User: An arginine on a loop near the end of the chain stands out in this site on deoxyribonucleoside 5-monophosphate phosphatase from Enterobacteriaceae. My starting binder is an antibody Fv.

Target: MTWISTFTGRHFNYTAPSVDDVDIHDIAHHLSLINRFCGATHWPYSVAQHSIGASYLVPPEFAFEALMHDAHEAYVSDMMSPLKLLLPDYQRVENNVEVIVRLRYGLPLKTIYGHPRFCNTDF

Starting Fv: VH: QVQLQQSGPELVRPGVSVKISCKGSGYTFTNYDMHWVKQSHAESLEWIGVIYPRYGDTNYNQKFKDKATMTVDISSSTAYLELARLTSEDSAIYYCARDMPLGTEMAYWGQGTLVTVSS VL: DIVMTQTPKFLLVSAGDKVTITCKASQSINSWLTWYQQKPGQSPKLLIYYSYLRYTGVPDRFTGSGYGTDFTFTISTVQAEDLAVYFCQQDDSDPWTFGGGTKVEIK

Predicted starting complex, target first:
């Protein structure tokens, strides 16, 4: 089984994700329940909270991209970078999901070399 | 409707330069990158480089760094490729191409400009 | 430079046949692989980007797959209008490089 049912009841397929699998209500709900840092904080700190904070740290014209920069984690969870380095198959799936989510919301698929379109705000 | 209209064929002698134009229409010229591609024959495509019209910066394939110069004129929505000190190896079809929305992939292509370098 | 090795060089097929073209990169390009179609006398046309995503207006019979170094392009049921040269191209690393092309003819 290479798909899951989301909060709204959609099927999201990991092997070849489609823009039609993506729903903003699923993203918002899932991210509000996924905590950063594998929960290694004194209090709950969700990916949704992080995303809102990131949107305030950039000029207003880039706020939406910052808000959405971790939106793909609604489908793949928040994984610590050291663990990702051990799991290249997860990184491949994460990258595919990120590309599909970015397509769904009109965000550039990658930074164009030498051409600043968005601030890089990796929190 | 996105269109890229290139200048007509060039027949030139070895050692001279040629400047090819590519006029973009149907979109905001400064919002998208312009690539140049050489086709020497039916099965030989080479990426020359990309120019970013808003800022004028360029990124060249190192192979073409001393051969090609890419420029733009924003006021006329026109990109240019200048080829210097032409030899028979430079005889080819040259394309301009614009990136797709959201990506860097070359989605819109000009009709091509044939450059023939005759001895 | 990343060398893109495209096979086969030539295919002669009948309408309705399945066409399979492979493209191998000399080093990993992850999923940053694009497929183009160039019909006789025309400019290249973008078909597939990011290894499997169909560009707008591209029919479902055109599919792509692969990751890393090994990529596949398929025409599930070839039609007469699919007579063309097909190119892969990597856009992961500078300079961008193309495969040598595959000429598809319909008998």
């Amino acid at each position: 089984m290479t798909w899951i049912s989301t909060f709204t009841g959609r099927h999201f397929n990991y092997t070849a994700p489609s823009v039609d699998d993506v729903d903003i209500h699923d993203i918002a709900h899932h991210l509000s329940l996924i905590n950063r840092f594998c929960g290694a904080t004194h209090w709950p700190y969700s990916v949704a909270q992080h995303s809102i904070g990131a949107s305030y740290l950039v000029p207003p014209e880039f706020a939406f991209e910052a808000l959405m920069h971790d939106a793909h984690e609604a489908y793949v969870s928040d994984m610590m970078s050291p663990l990702k380095l051990l799991l290249p198959d997860y990184q491949r799936v994460e990258n595919n999901v990120e590309v599909i989510v970015r397509l769904r919301y009109g965000l550039p698929l990658k930074t164009i070399y030498g051409h600043p379109r968005f601030c890089n705000t990796d929190f | 409707q996105v269109q890229l209209q290139q200048s007509g064929p060039e027949l030139v002698r070895p050692g001279v330069s040629v400047k090819i134009s590519c006029k973009g229409s149907g979109y905001t010229f400064t919002n998208y990158d312009m690539h140049w591609v050489k086709q020497s024959h039916a099965e030989s495509l080479e990426w020359i480089g990309v120019i970013y019209p808003r800022y004028g910066d360029t990124n060249y394939n190192q192979k073409f760094k001393d051969k090609a110069t890419m420029t733009v004129d924003i006021s006329s929505s026109t990109a240019y490729l200048e080829l210097a000190r032409l030899t028979s190896e430079d005889s080819a079809i040259y394309y301009c191409a614009r990136d797709m929305p959201l990506g860097t992939e070359m989605a819109y292509w000009g009709q091509g400009t044939l450059v023939t370098v005759s001895s | 430079d990343i060398v893109m090795t495209q096979t086969p060089k030539f295919l002669l097929v009948s309408a309705g046949d399945k066409v399979t073209i492979t493209c191998k990169a000399s080093q990993s390009i992850n999923s940053w692989l694009t497929w183009y179609q160039q019909k006789p006398g025309q400019s290249p046309k973008l078909l597939i980007y990011y290894s499997y995503l169909r560009y707008t207006g591209v029919p479902d019979r055109f599919t792509g797959s692969g990751y890393g170094t090994d990529f596949t392009f398929t025409i599930s049921t070839v039609q007469a209008e699919d007579l063309a040269v097909y190119f892969c191209q990597q856009d992961d690393s500078d300079p961008w490089t193309f495969g040598g092309g595959t000429k598809v003819e319909i008998k």

How do they meet?

Expert: All structures and effects here are computed, and none has been confirmed by experiment. H: and L: mark the heavy and light chains, target residues have no prefix, and numbering is sequential along each chain.

That arginine, Arg117, forms salt bridges with H:Asp33 and H:Asp99. CDR-H3 lies along the target loop from Gly106 to Ile112, where Lys110 pairs with L:Asp91. CDR-L2 covers the helix bearing Asn96, Val99 and Ile100. Each round is compared with the template, the best design so far.

User: The first round is H:L102Y + L:L53Y. H:Leu102 in CDR-H3 rests against Gly106, Leu107 and Pro108 and shares a backbone hydrogen bond with Leu109, while L:Leu53 in CDR-L2 touches Ile100. Does the pair confer improved recognition of the target?

Expert: No, predicted recognition worsens greatly. No reliable pose emerges, so there are no new contacts to read. A rigid ring may be too bulky for one or both leucine sites, but neither substitution can be blamed alone.

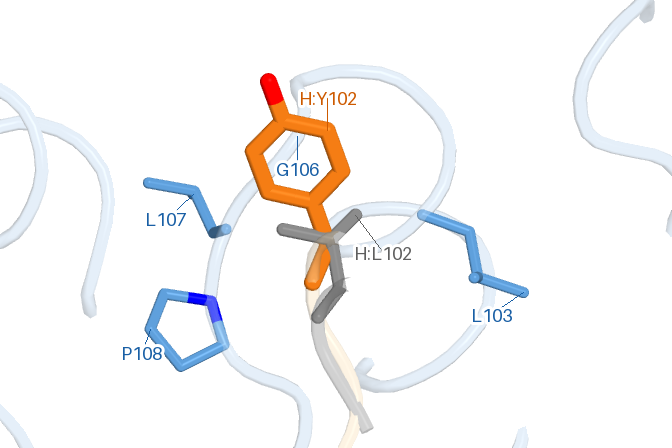
H:L102Y is shown near Leu103, Gly106, Leu107 and Pro108, with the old side chain gray, the new one orange and target residues blue. In every panel, a dashed line is a polar contact in that particular model; the text goes by what most predictions agree on, which may be fewer bonds.

User: L:Tyr50 in CDR-L2 hydrogen-bonds to Asn96 and lies against it and Val99. Would the binder bind better or worse after L:Y50H?

Expert: Much worse, by the prediction, and the Fv can no longer be placed with confidence. Histidine is shorter and more polar, so it probably cannot both reach Asn96 and cover Val99.

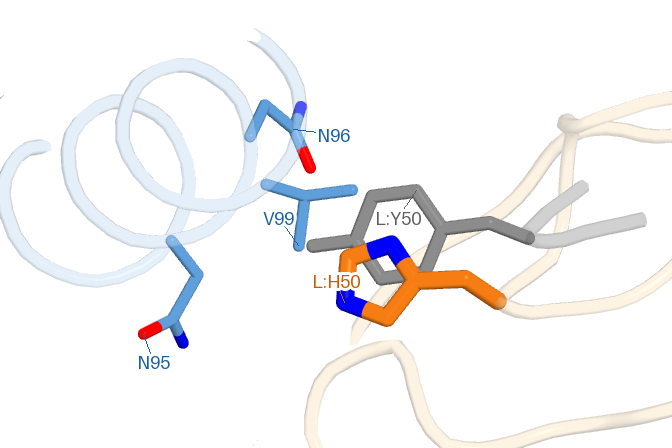
L:Y50H is shown with Asn95, Asn96 and Val99.

User: H:Tyr52 in CDR-H2 leans on His115. Report the expected binding outcome of H:Y52F relative to the template.

Expert: Likely comparable. Phenylalanine keeps the His115 contact and also meets Ile112, which suggests that the hydroxyl contributes little here. The substitution is not carried forward.

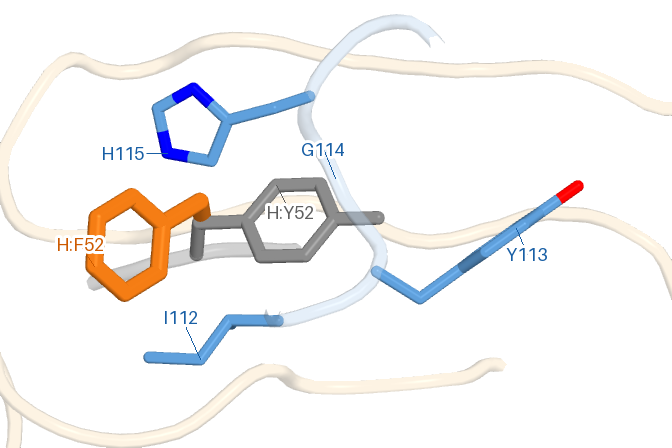
H:Y52F is shown beside Ile112, Tyr113, Gly114 and His115.

User: The framework residue L:Tyr49 only grazes Leu103 and Leu109. Classify the effect of L:Y49D on binding as increased, decreased or unchanged.

Expert: Sharply decreased in the prediction, with no trustworthy pose. A carboxylate beside these leucines would probably shed water without finding a polar partner. The ring may also support neighboring binder loops, so light contact need not mean freedom to substitute.

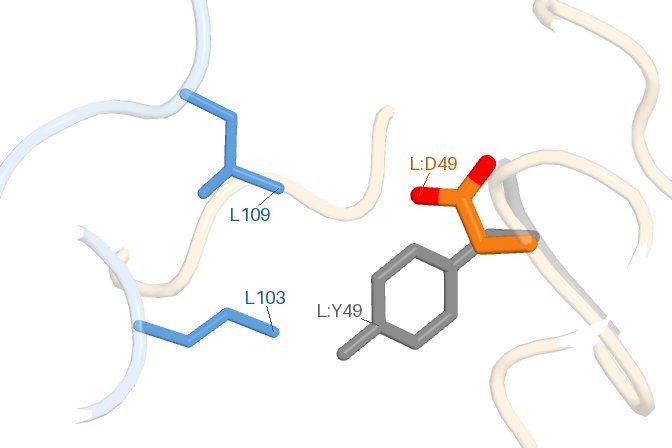
L:Y49D is laid onto the earlier design's pose, next to Leu103 and Leu109.

User: L:Ser31 in CDR-L1 just brushes Asn96. Tell me what L:S31G does to affinity for the target.

Expert: It raises predicted affinity, and this design becomes the template. Glycine makes no lasting target contact, but L:Trp32 now reaches Val99 and the framework residue L:Tyr67 hydrogen-bonds to Asn95, while H:Asn59 leaves Tyr113. Removing the side chain may let the light chain settle against the helix.

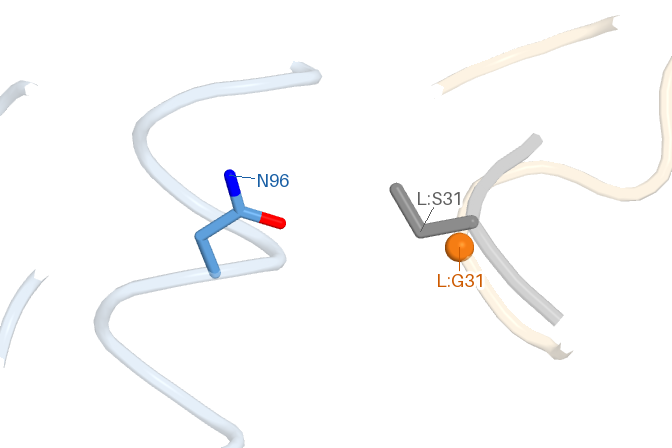
L:S31G is shown with Asn96.

User: H:Pro101 in CDR-H3 has no consistent contact with the target. Is H:P101K likely to be harmful to binding?

Expert: No, it is predicted to be neutral, and the template keeps proline. The lysine only skims Arg117, probably too lightly to matter.

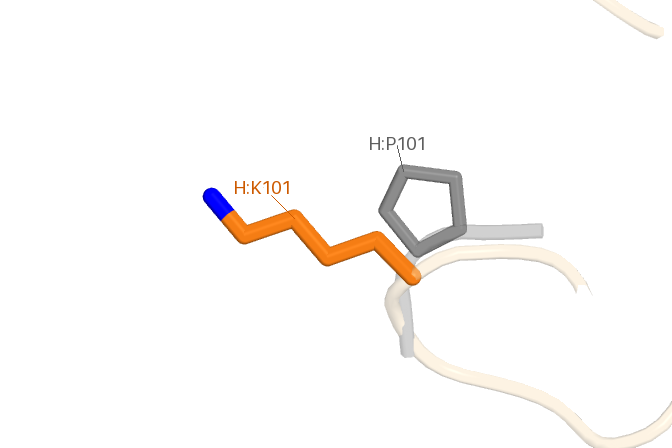
H:P101K is shown with no target residue close enough to draw.

User: L:Trp32 in CDR-L1 sits against Val99, Leu109 and Lys110. Does L:W32Y confer improved recognition?

Expert: No, modelled recognition worsens severely. Tyrosine stays against Lys110 and hydrogen-bonds to the Leu109 backbone, but gives up the packing with Val99 and Leu109. Lys110 also loses its salt bridge to L:Asp91 and a hydrogen bond to H:Thr104. The broad indole seems both to cover nonpolar surface and to position that lysine for its partners.

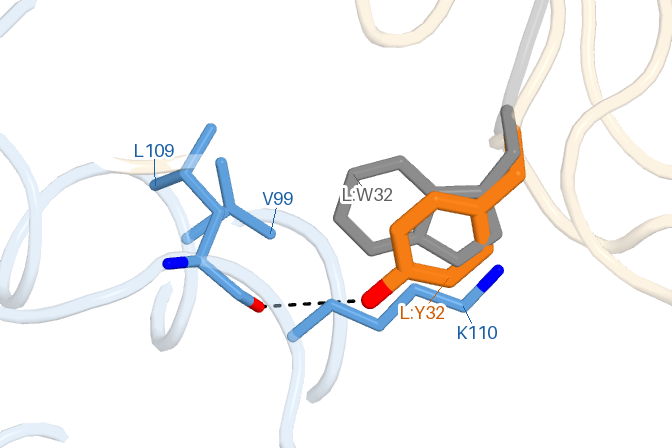
L:W32Y is shown among Val99, Leu109 and Lys110.

User: L:Leu53 rests on Ile100. Would binding be better or worse after L:L53M?

Expert: Worse, according to the prediction. Methionine reaches Val99 as well as Ile100, but the hydrogen bond from H:Thr104 to Lys110 disappears. Ordering a flexible side chain may cost more than the added contact returns.

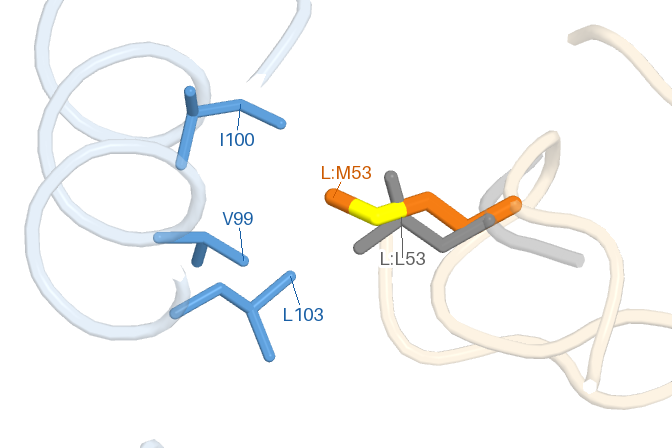
L:L53M is shown facing Val99, Ile100 and Leu103.

User: H:Leu102 now contacts Gly106 and Leu107 and keeps its backbone bond to Leu109. L:Asp91 in CDR-L3 holds Lys110 through a salt bridge and a backbone hydrogen bond. Report the expected outcome of H:L102W + L:D91Y.

Expert: Binding is expected to be impaired relative to the template. Tryptophan preserves the leucine's contacts, while tyrosine keeps the backbone bond but cannot form the salt bridge. New backbone hydrogen bonds link H:Pro101 to Arg117 and L:Asp92 to Lys110, and H:Thr104 loses its bond to Lys110. The missing charge pair is a plausible cause, although neither substitution is tested alone.

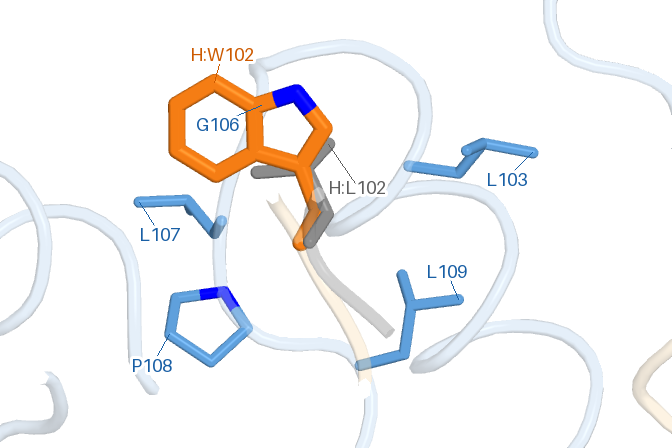
H:L102W is shown with Leu103, Gly106, Leu107, Pro108 and Leu109.

User: L:Asp94 in CDR-L3 makes no stable target contact. Would you classify binding after L:D94E as increased, decreased or unchanged?

Expert: Increased, as computed, so L:D94E joins L:S31G in the template. Glutamate makes no stable contact either, but H:Leu102 gains packing with Leu109, and H:Thr104 with Phe118. The effect may be indirect, since the residue's own contacts do not explain it.

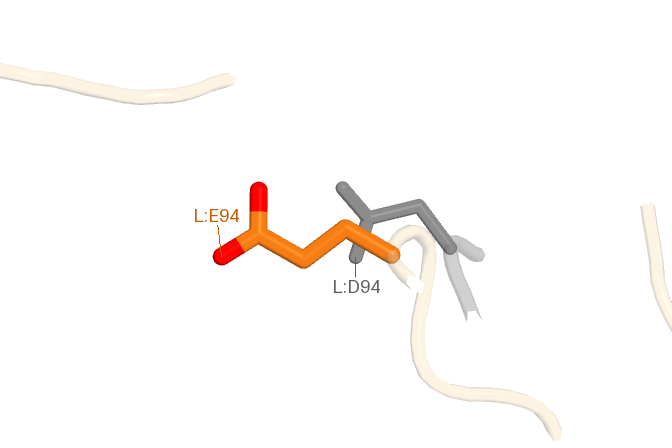
L:D94E is shown with no target residue near enough to include.

User: L:Tyr50 still hydrogen-bonds to Asn96 and covers it and Val99. Tell me what L:Y50F does to affinity.

Expert: It lowers predicted affinity. The ring still meets both residues, but the hydrogen bond is gone and L:Tyr67 no longer rests on Asn96. Together with the histidine result, this suggests that the position needs the ring with a hydroxyl at its tip. The same substitution is neutral at H:Tyr52, which shows no hydrogen bond to the target.

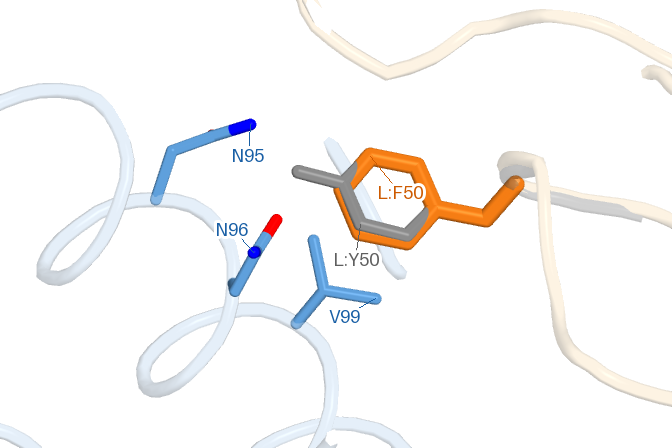
L:Y50F is shown beside Asn95, Asn96 and Val99.

User: L:Trp32 spans Val99, Leu109 and Lys110, and L:Asp91 has its salt bridge and backbone bond to Lys110. Is L:W32I + L:D91H likely to be harmful?

Expert: Yes, it is predicted to be very harmful, and no dependable binding arrangement emerges. Removing both the indole and the negative charge probably dismantles the seat for Lys110, though each substitution's share is unknown.

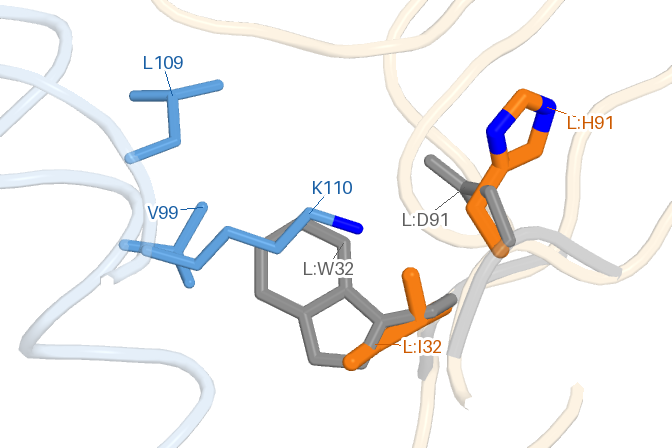
L:W32I + L:D91H is laid onto the earlier design's pose, with Val99, Leu109 and Lys110.

User: H:Pro101 now lightly touches Arg117, and L:Leu53 contacts Ile100. Does H:P101K + L:L53I confer improved recognition?

Expert: Yes, predicted recognition improves, and both substitutions enter the template. H:Lys101 hydrogen-bonds to Arg117 through its backbone, and L:Ile53 meets Ile100 and Leu103. H:Leu102 also reaches Leu103, while H:Thr104 loses its packing against Lys110.

Compact, beta-branched isoleucine may fit this helix better than leucine or flexible methionine. The neutral result for H:P101K alone points toward the isoleucine, but it comes from an earlier template, so the credit stays with the pair.

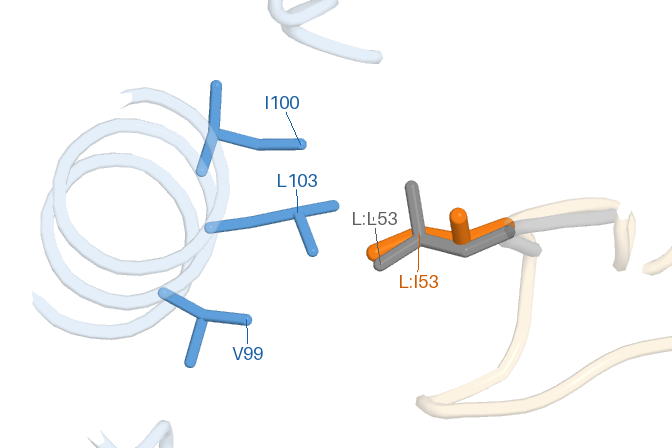
L:L53I is shown with Val99, Ile100 and Leu103.

User: L:Tyr52 in CDR-L2 lies against Ala16, Pro17 and Ile100 and hydrogen-bonds to the Pro17 backbone. Would the binder bind better or worse after L:Y52H?

Expert: Far worse, in the prediction. Histidine keeps no persistent target contact. It is probably too short and polar to bridge the Pro17 loop and the helix as tyrosine does.

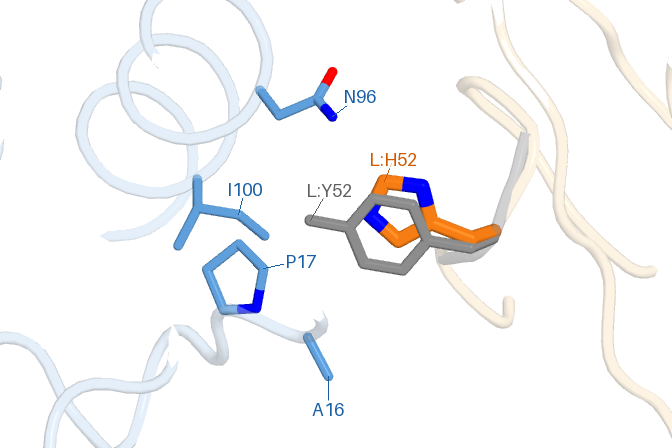
L:Y52H is shown near Ala16, Pro17, Asn96 and Ile100.

User: Report the expected outcome of L:Y52P, which replaces that same tyrosine against Ala16, Pro17 and Ile100.

Expert: Binding is expected to be greatly impaired relative to the template. Proline also fails to hold contact with the target. It offers neither an aromatic ring nor a hydroxyl, and it may distort CDR-L2 as well.

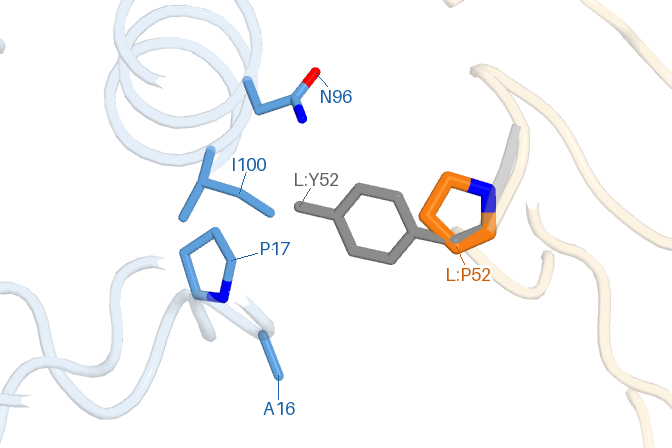
L:Y52P is shown with Ala16, Pro17, Asn96 and Ile100.

User: Which design is best overall?

Expert: The one carrying H:P101K + L:S31G + L:L53I + L:D94E. It is predicted to be far better than the starting Fv, and its interface is modelled with confidence.

Final Fv: VH: QVQLQQSGPELVRPGVSVKISCKGSGYTFTNYDMHWVKQSHAESLEWIGVIYPRYGDTNYNQKFKDKATMTVDISSSTAYLELARLTSEDSAIYYCARDMKLGTEMAYWGQGTLVTVSS VL: DIVMTQTPKFLLVSAGDKVTITCKASQSINGWLTWYQQKPGQSPKLLIYYSYIRYTGVPDRFTGSGYGTDFTFTISTVQAEDLAVYFCQQDDSEPWTFGGGTKVEIK

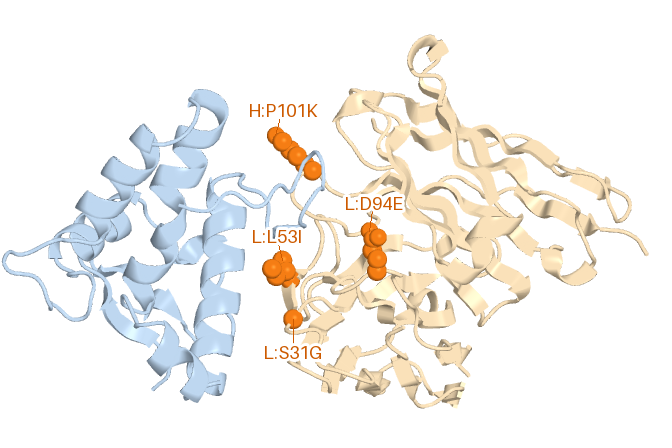
The whole final complex is shown with the target pale blue, the binder pale orange and the side chains that differ from the start as orange spheres.

User: What does this target want from a binder?

Expert: The predictions favor an aromatic light-chain surface: L:Trp32 across Val99, Leu109 and Lys110, L:Tyr50 bonded to Asn96, L:Tyr52 bonded to the Pro17 backbone, and L:Tyr49 beside the target leucines. The best design also meets basic residues with acids, L:Asp91 at Lys110 and H:Asp33 and H:Asp99 at Arg117, though those heavy-chain acids are never varied. Branched aliphatic side chains suit H:102, along the Gly106 to Leu109 loop, and L:53, against Ile100 and Leu103.

Predicted gains come from changes around this core, such as glycine at L:31, glutamate at L:94, and isoleucine at L:53 together with lysine at H:101. The predictions disfavor shrinking the light-chain aromatics, removing the L:Tyr50 hydroxyl, or placing an acid at L:49 or methionine at L:53. Large rings at H:102, L:53 or L:91 also look unfavorable, though that evidence comes only from paired substitutions.